Biochemist: A tyrosine ends one strand of the site on our target, the minor tail protein, whose sequence is: MQYELSLAARKFVNDLLVNEFPVRYPVAWENAAFTPPADGSIWLKYDYTEADTVTYGLSRKCKYYVGMVQISVFFSPGTGIDRPRQIANKLAESIIDGTMLDSGTIYESGFVNPVIKSKSGWFIPVRFYVRLD

The starting minibinder, 64 residues long, is: EEIPYFPLQLEENFFQFPFRFPLLGRTYKGDFVVKGTEEEAEEFLERFLRFLAAFVEEEERRSQ

The predicted pose of the binder on its target:
């Protein structure tokens, strides 16, 4: 169930990137060999995480928020932010709540989060939530 | 009642903990971006989210 949901979410993101984007950005998929572009060009990172649910409140139905996907738009410091923001916005706009996955559904539309500065580069997180009833 | 969070490891000793909660008909979203061990970060975050959950309950009660 969770395994099937994670596979469906990854497939959805891969299909989105292949079908809706004219440029093929390198993607760091989970636990796959990846080397960021040496020229500092834009690359993406895919992460899937399950809710930490042991401490869920009784009044909240944690089964509605089973997984979260983060697509991180990485760029080099000093190379501008407009292009990374355009990519992040297009991702978020293309991820629509209610969309049926191979297993489960997108529960909340994609949304863009503030830039985070890390050792691997600066990045803009795009997140969405998926569930399987 | 507690607010769930979604742990993500960015790098060694560098974590994100997105979370979300409802309050008075709205959904609020937050993110902890923490440098440190996962254990230390989660201990602090869980205590904070318990406080936040209690605050949400009180605000919901007071609005009725």
């Amino acid at each position: 169930m969770q395994y099937e949901l994670s596979l469906a979410a990854r497939k959805f993101v891969n299909d989105l990137l292949v079908n809706e984007f004219p440029v093929r950005y390198p993607v760091a998929w989970e636990n796959a060999a990846f080397t960021p572009p040496a020229d500092g060009s834009i690359w993406l990172k895919y992460d899937y995480t399950e809710a930490d649910t042991v401490t869920y409140g009784l009044s909240r139905k944690c089964k509605y928020y089973v997984g979260m996907v983060q697509i991180s738009v990485f760029f080099s410091p000093g190379t501008g932010i407009d292009r990374p923001r355009q990519i992040a916005n297009k991702l978020a706009e293309s991820i629509i709540d209610g969309t049926m996955l191979d297993s489960g559904t997108i529960y909340e539309s994609g949304f863009v989060n503030p830039v985070i500065k890390s050792k691997s580069g600066w990045f803009i997180p795009v997140r969405f939530y998926v569930r399987l009833d | 009642e507690e607010i769930p969070y979604f742990p993500l490891q960015l790098e060694e000793n560098f974590f994100q903990f997105p979370f979300r909660f409802p309050l008075l008909g709205r959904t609020y979203k937050g993110d902890f971006v923490v440098k440190g061990t996962e254990e230390e970060a989660e201990e602090f975050l869980e205590r904070f989210l318990r406080f936040l959950a209690a605050f949400v309950e009180e605000e919901e009660r007071r609005s009725q």

Structural biologist: Every structure and binding outcome here is computed, not measured. Each candidate is compared with the template, the best design so far.

Biochemist: Which way does binding move with the binder swaps Y5F and F14N?

Structural biologist: The starting design has no reliable placement, so the old contacts are unknown. Predicted binding deteriorates, with no trustworthy structure to explain why.

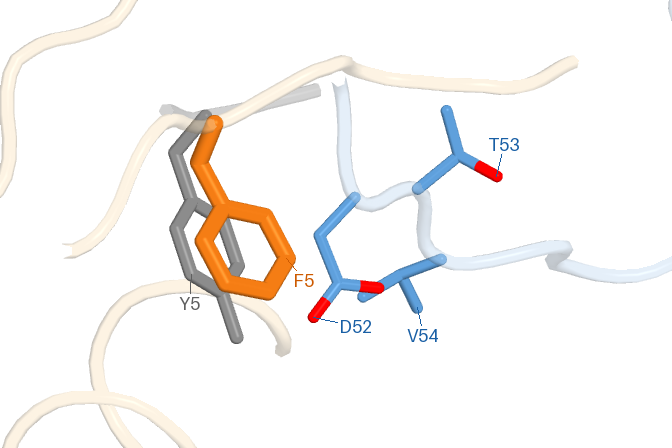
Y5F near target Asp52, Thr53 and Val54, with the old side chain gray, the new orange and the target blue. Here and below, any dashes link polar atoms that lie close in one sampled model; the text follows the consensus of the predictions, so the two can differ.

Biochemist: Any benefit from E2W, P18E and D31E?

Structural biologist: Again, the old contacts are unknown. No predicted benefit, no harm, and placement stays uncertain.

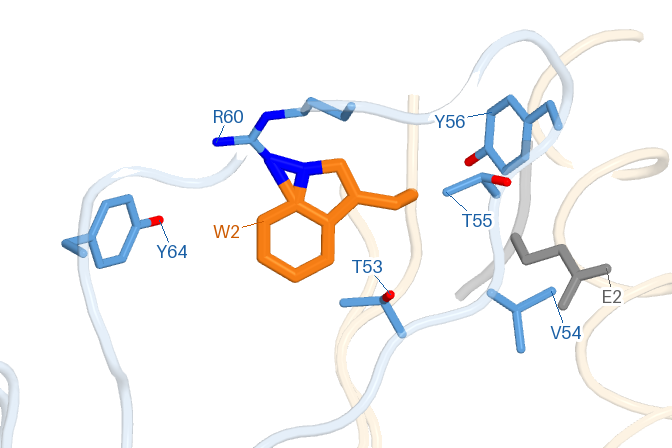
E2W near target Tyr56 and Tyr64, with the old binder overlaid on the new pose.

Biochemist: Do F6L and D31Y strengthen or weaken binding?

Structural biologist: Neither position has assignable contacts. The pair is predicted to weaken it, for no visible reason.

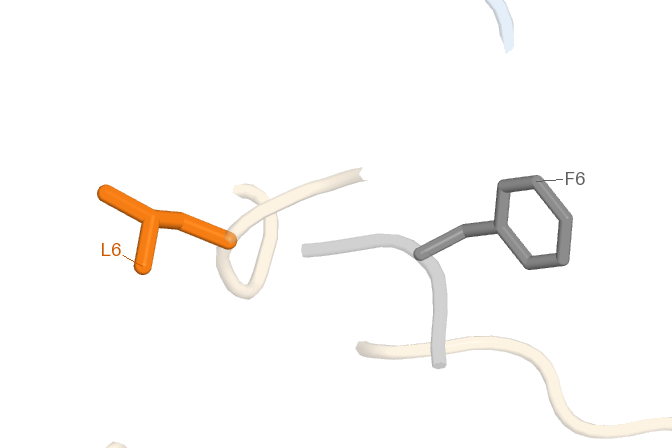
F6L, with the old binder overlaid on the new pose and no target residue in range.

Biochemist: Your best estimate for E1D, E2K and L8Y?

Structural biologist: Their original partners are unknown too. Binding is preserved, by this estimate, still without a settled pose.

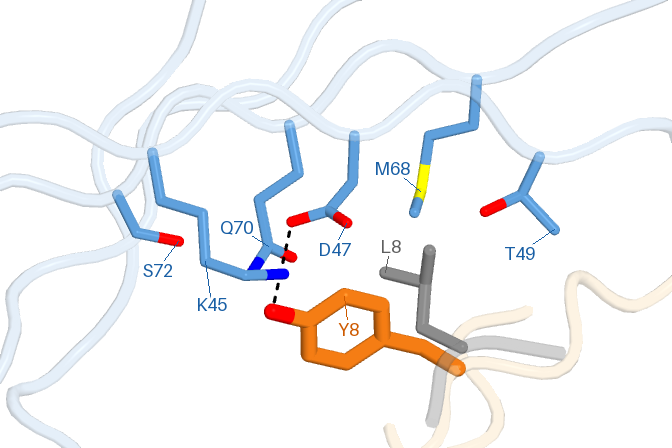
L8Y near target Asp47, Met68 and Gln70.

Biochemist: Do L10I and R20M raise, lower or preserve binding?

Structural biologist: Both are strand positions without known partners. The swaps raise predicted binding, making this the template. A pose emerges, with binder Ile10 against target Ile116 and Phe123, and binder Met20 against target Tyr107 and Tyr129. Nonpolar side chains probably suit both patches, though neither swap is isolated.

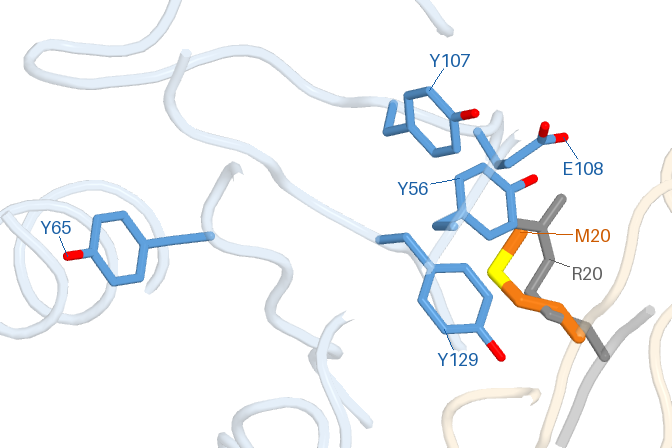
R20M near target Tyr107, Glu108 and Tyr129.

Biochemist: Do Y5R and K29R weaken the interaction?

Structural biologist: Binder Tyr5 pairs its backbone with target Asp52, while binder Lys29 salt-bridges target Glu108 and lies against Phe111 and Tyr129. Yes, the modelled interaction weakens. Binder Arg5 adds a salt bridge to Asp52, but Arg29 loses packing against Glu108 and Tyr129, suggesting that fit matters alongside charge.

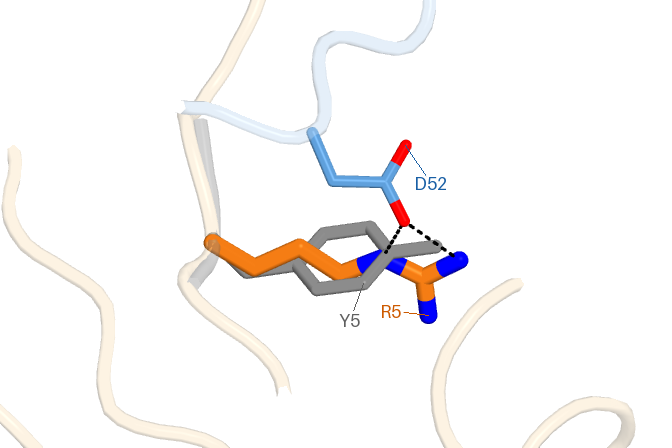
Y5R beside target Asp52.

Biochemist: Which direction do P4H and E11D take binding?

Structural biologist: Binder Pro4 grazes target Ala51 and Thr53, and binder Glu11 hydrogen-bonds to the backbone of target Lys119. Essentially no change is predicted. His4 reaches target Tyr64 and Val66, and Asp11 adds a bond to target Ser120, but contacts lost at binder Pro7 and Leu8 may offset these.

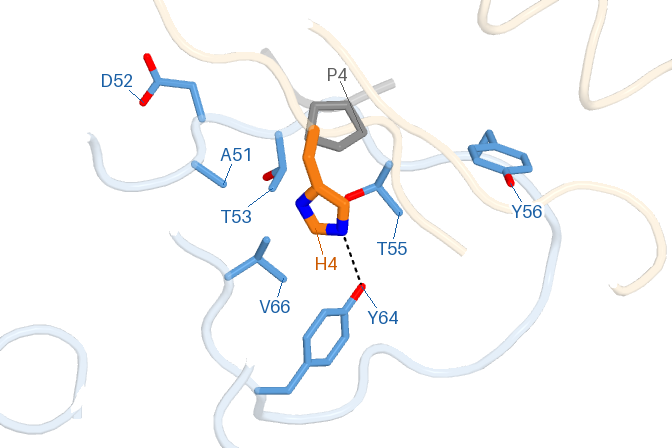
P4H near target Ala51, Thr53, Tyr64 and Val66.

Biochemist: Any gain from E1G, P4H and E57L?

Structural biologist: Binder Glu1 brushes target Arg60, Pro4 is as before, and Glu57, on the helix, has no steady partner. Yes, a predicted benefit, and this becomes the template. Binder Gly1 and Ile3 pair backbones with target Tyr56 and Val54, His4 hydrogen-bonds to target Thr53, and Leu57 rests on Tyr56. The previous candidate also gains that pairing, so leucine against the aromatic ring may be the difference, though it isn't isolated.

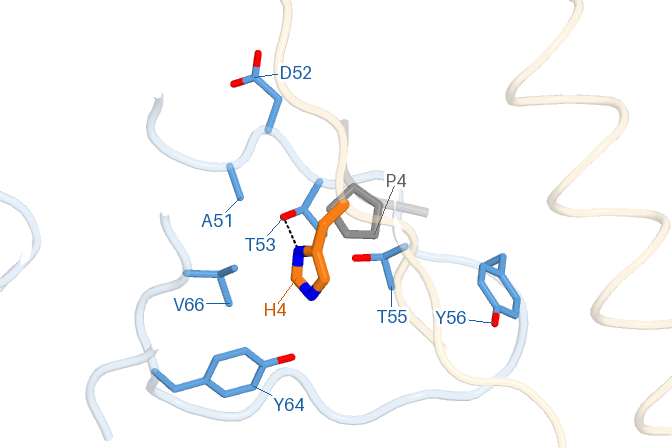
P4H near target Thr53, Tyr56 and Tyr64.

Biochemist: Should L8M and I10L strengthen or weaken binding?

Structural biologist: Binder Leu8 touches target Met68, and Ile10 touches target Ile116 and Phe123. Neither; predicted binding stays about the same. Met8 shifts to target Gln70 and Leu10 keeps both partners, so these similar side chains seem tolerated.

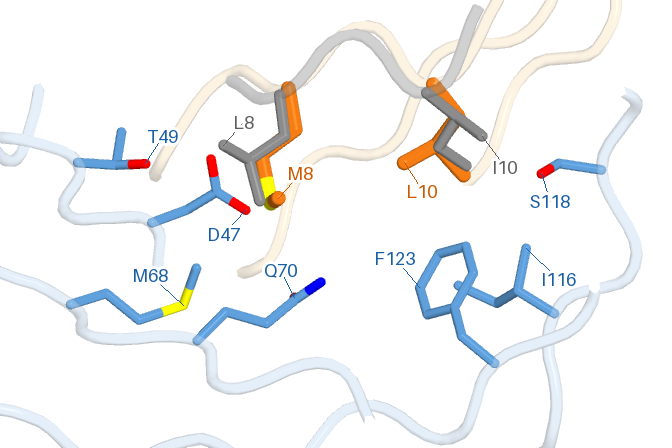
L8M and I10L near target Met68, Gln70, Ile116 and Phe123.

Biochemist: How would you estimate H4V, F14E and Q16W?

Structural biologist: Binder His4 contacts target Ala51, Thr53 and Tyr64; Phe14 covers target Ile116 and Ser118; Gln16 hydrogen-bonds to target Gln70. Binding weakens, by this estimate. Trp16 reaches Ile116, but Val4 only skims the surface and Glu14 holds nothing steadily, probably a net loss of packing.

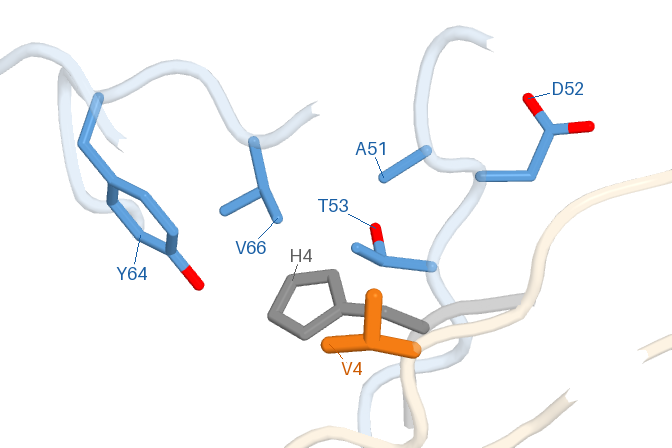
H4V near target Ala51, Thr53 and Tyr64.

Biochemist: Is binding raised, lowered or preserved by E11L, K29L and V56E?

Structural biologist: Binder Glu11 holds target Lys119, Lys29 pairs with target Glu108, and binder Val56 meets target Tyr56. Predicted binding is lowered sharply, and no reliable pose remains. Removing polar links or putting charge against the ring could each contribute.

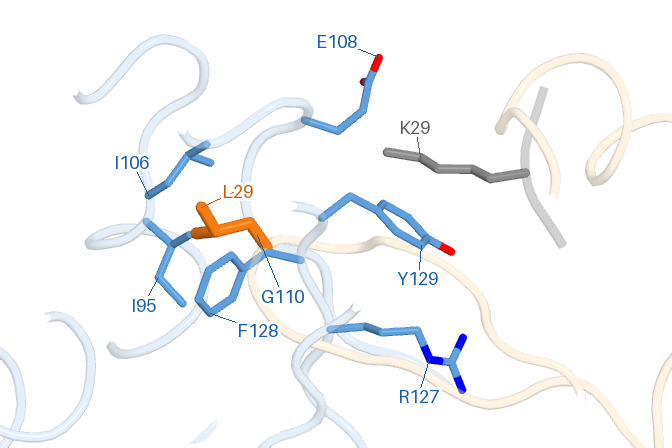
K29L overlaid on the template's pose, near target Glu108 and Tyr129.

Biochemist: Do F6Y and E11D loosen the interaction?

Structural biologist: Binder Phe6 nestles among target Thr49, Glu50, Ala51, Val66, Gly67, Met68 and Tyr129; Glu11 meets target Ser118 and Lys119. Yes, it loosens in the model. Asp11 gains hydrogen bonds, but Tyr6 loses Val66. Since E11D also appears in a neutral candidate, I suspect the added hydroxyl fits poorly.

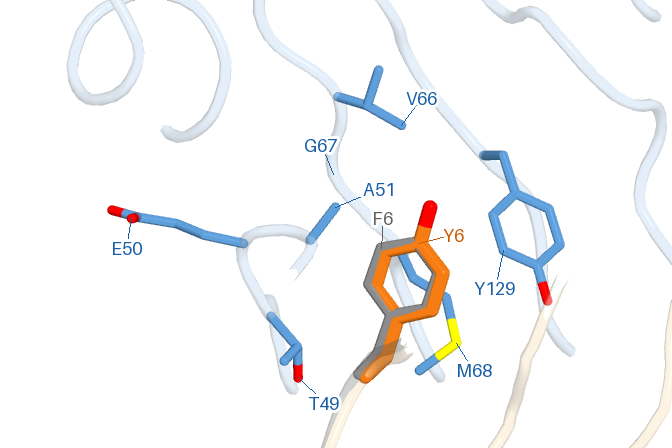
F6Y near target Ala51, Val66, Met68 and Tyr129.

Biochemist: Which way do G1Y, I3E and L57Y push binding?

Structural biologist: Binder Gly1, Ile3 and Leu57 all contact target Tyr56. Steeply downward, in the prediction, and placement becomes uncertain. Added bulk and charge may disrupt the packing around that ring.

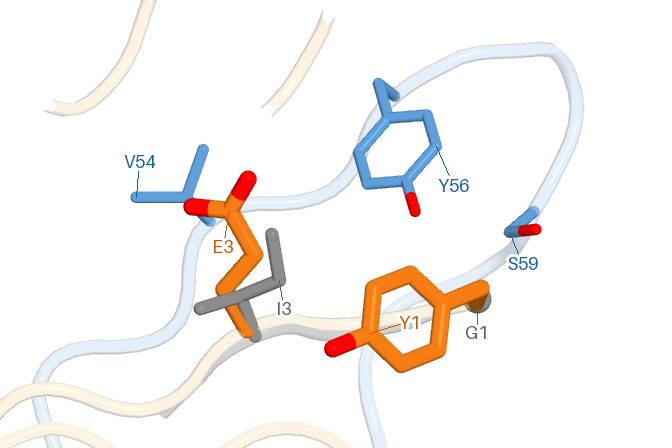
I3E and G1Y near target Val54, Tyr56 and Ser59.

Biochemist: Any benefit from L8Y with I10L?

Structural biologist: Binder Leu8 sits on target Met68, and Ile10 on target Ile116 and Phe123. None; the pair is a predicted liability. Leu10 keeps its partners, while Tyr8 merely brushes target Lys45, Asp47 and Gln70. I10L is harmless alongside L8M, which points to the tyrosine fitting poorly.

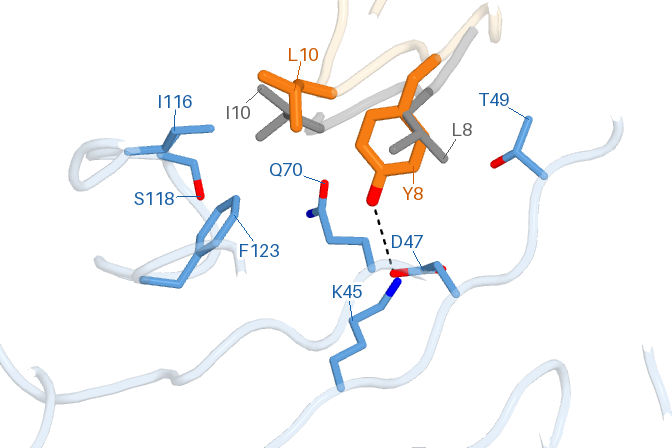
L8Y and I10L near target Asp47, Gln70 and Ile116.

Biochemist: Stronger or weaker with G1S, F6N and A53W?

Structural biologist: Binder Gly1 and Ala53 contact target Tyr56, and Phe6 fills the patch around target Met68. Predicted to be far weaker. Asn6 makes hydrogen bonds but loses much of the ring's packing, and Ser1 loses the backbone pairing. Trp53 reaches Tyr56, possibly displacing binder Ile3 and Val56, which both leave it.

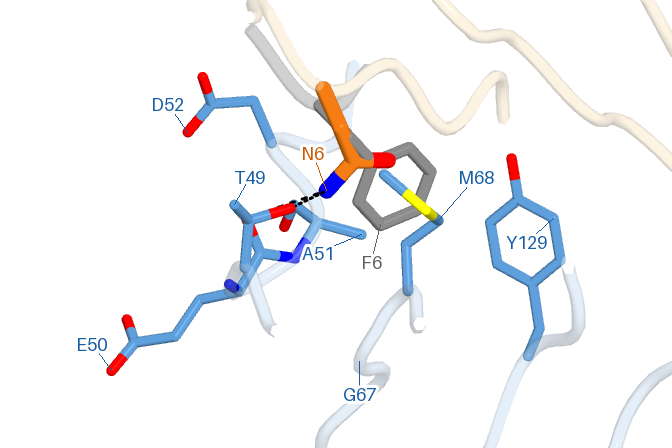
F6N near target Thr49, Glu50, Ala51 and Met68.

Biochemist: Your estimate for E11R, K29I and L57R?

Structural biologist: Binder Glu11, Lys29 and Leu57 engage target Lys119, Glu108 and Tyr56, respectively. Weaker binding, by this estimate. Arg11 bonds instead to the backbone of target Lys117, Ile29 packs without a salt bridge, and Arg57 hardly reaches Tyr56. Any of these could be responsible.

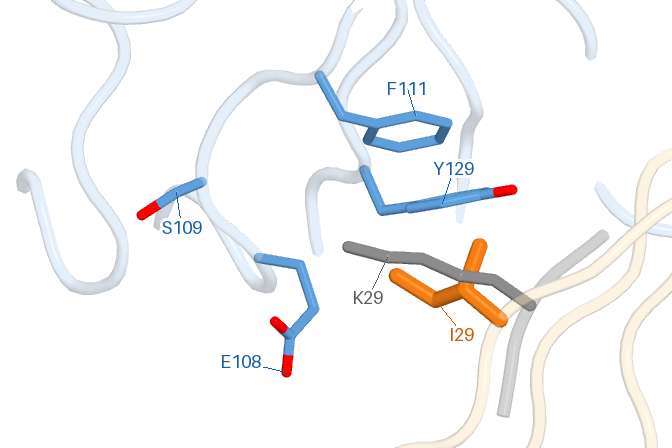
K29I near target Glu108, Phe111 and Tyr129.

Biochemist: Do F6L and E11M raise, lower or preserve binding?

Structural biologist: Binder Phe6 spans target strands around Ala51 and Met68, and Glu11 bonds to target Lys119. They lower computed binding greatly, leaving no dependable pose. Leucine probably underfills the ring's space, and methionine is a poor hydrogen-bond partner.

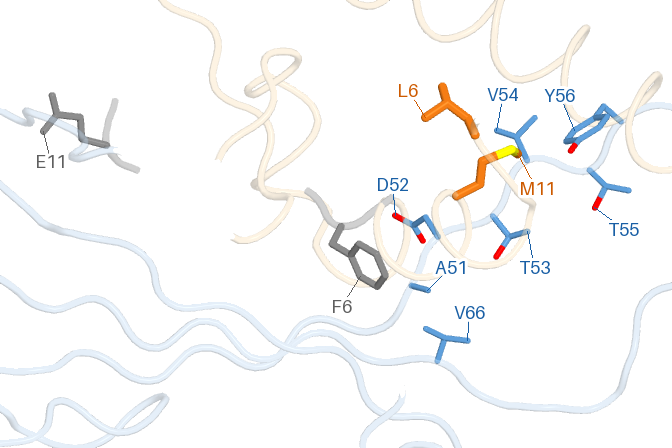
F6L and E11M overlaid on the template's pose, with target Ala51, Asp52 and Val66.

Biochemist: Do L8Q and Q16H weaken the interaction?

Structural biologist: Binder Leu8 touches target Met68, and Gln16 bonds to target Gln70. No, the modelled interaction tightens, and both swaps are kept. Gln8 hydrogen-bonds to target Gln70 and Arg127, while His16 settles against target Ile116. The amide plausibly suits those polar neighbours, but the two contributions can't be separated.

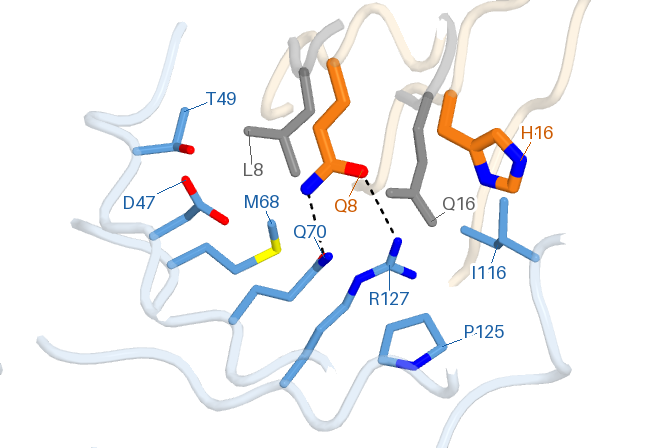
L8Q and Q16H near target Gln70, Ile116 and Arg127.

Biochemist: Which design comes out best overall?

Structural biologist: That one, carrying E1G, P4H, L8Q, L10I, Q16H, R20M and E57L. It has a confidently modelled interface and is predicted to bind far better than the start: GEIHYFPQQIEENFFHFPFMFPLLGRTYKGDFVVKGTEEEAEEFLERFLRFLAAFVLEEERRSQ

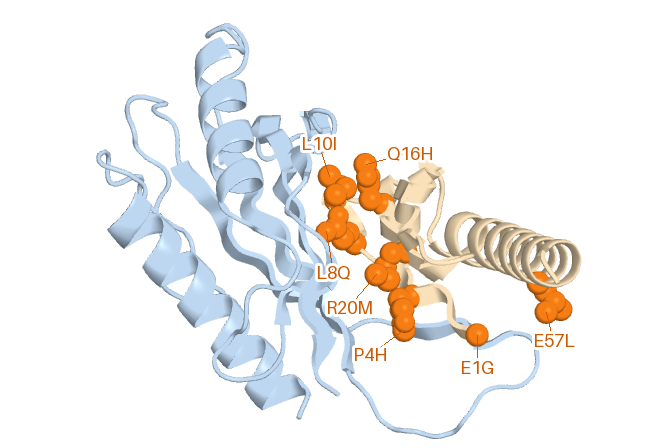
The final complex, target pale blue and binder pale orange, with changed side chains as orange spheres.

Biochemist: So what does this target want from a binder?

Structural biologist: The predictions favor a strand whose residues 1, 3 and 5 pair backbones with target Tyr56, Val54 and Asp52, with binder His4 reaching target Thr53 and Tyr64, and Phe6 covering the patch around target Met68. They favor nonpolar side chains at binder positions 3, 53, 56 and 57 around target Tyr56, at 10 and 14 against target Ile116, and at 20 against target Tyr107 and Tyr129. Polar links complete the interface: binder Gln8 to target Gln70 and Arg127, Glu11 to the target's Lys119 backbone, and Lys29 to target Glu108.

The cautions are inferred from combined swaps: avoid replacing binder Phe6 or Lys29, putting tyrosine at position 8, or crowding target Tyr56 with charged or very bulky side chains.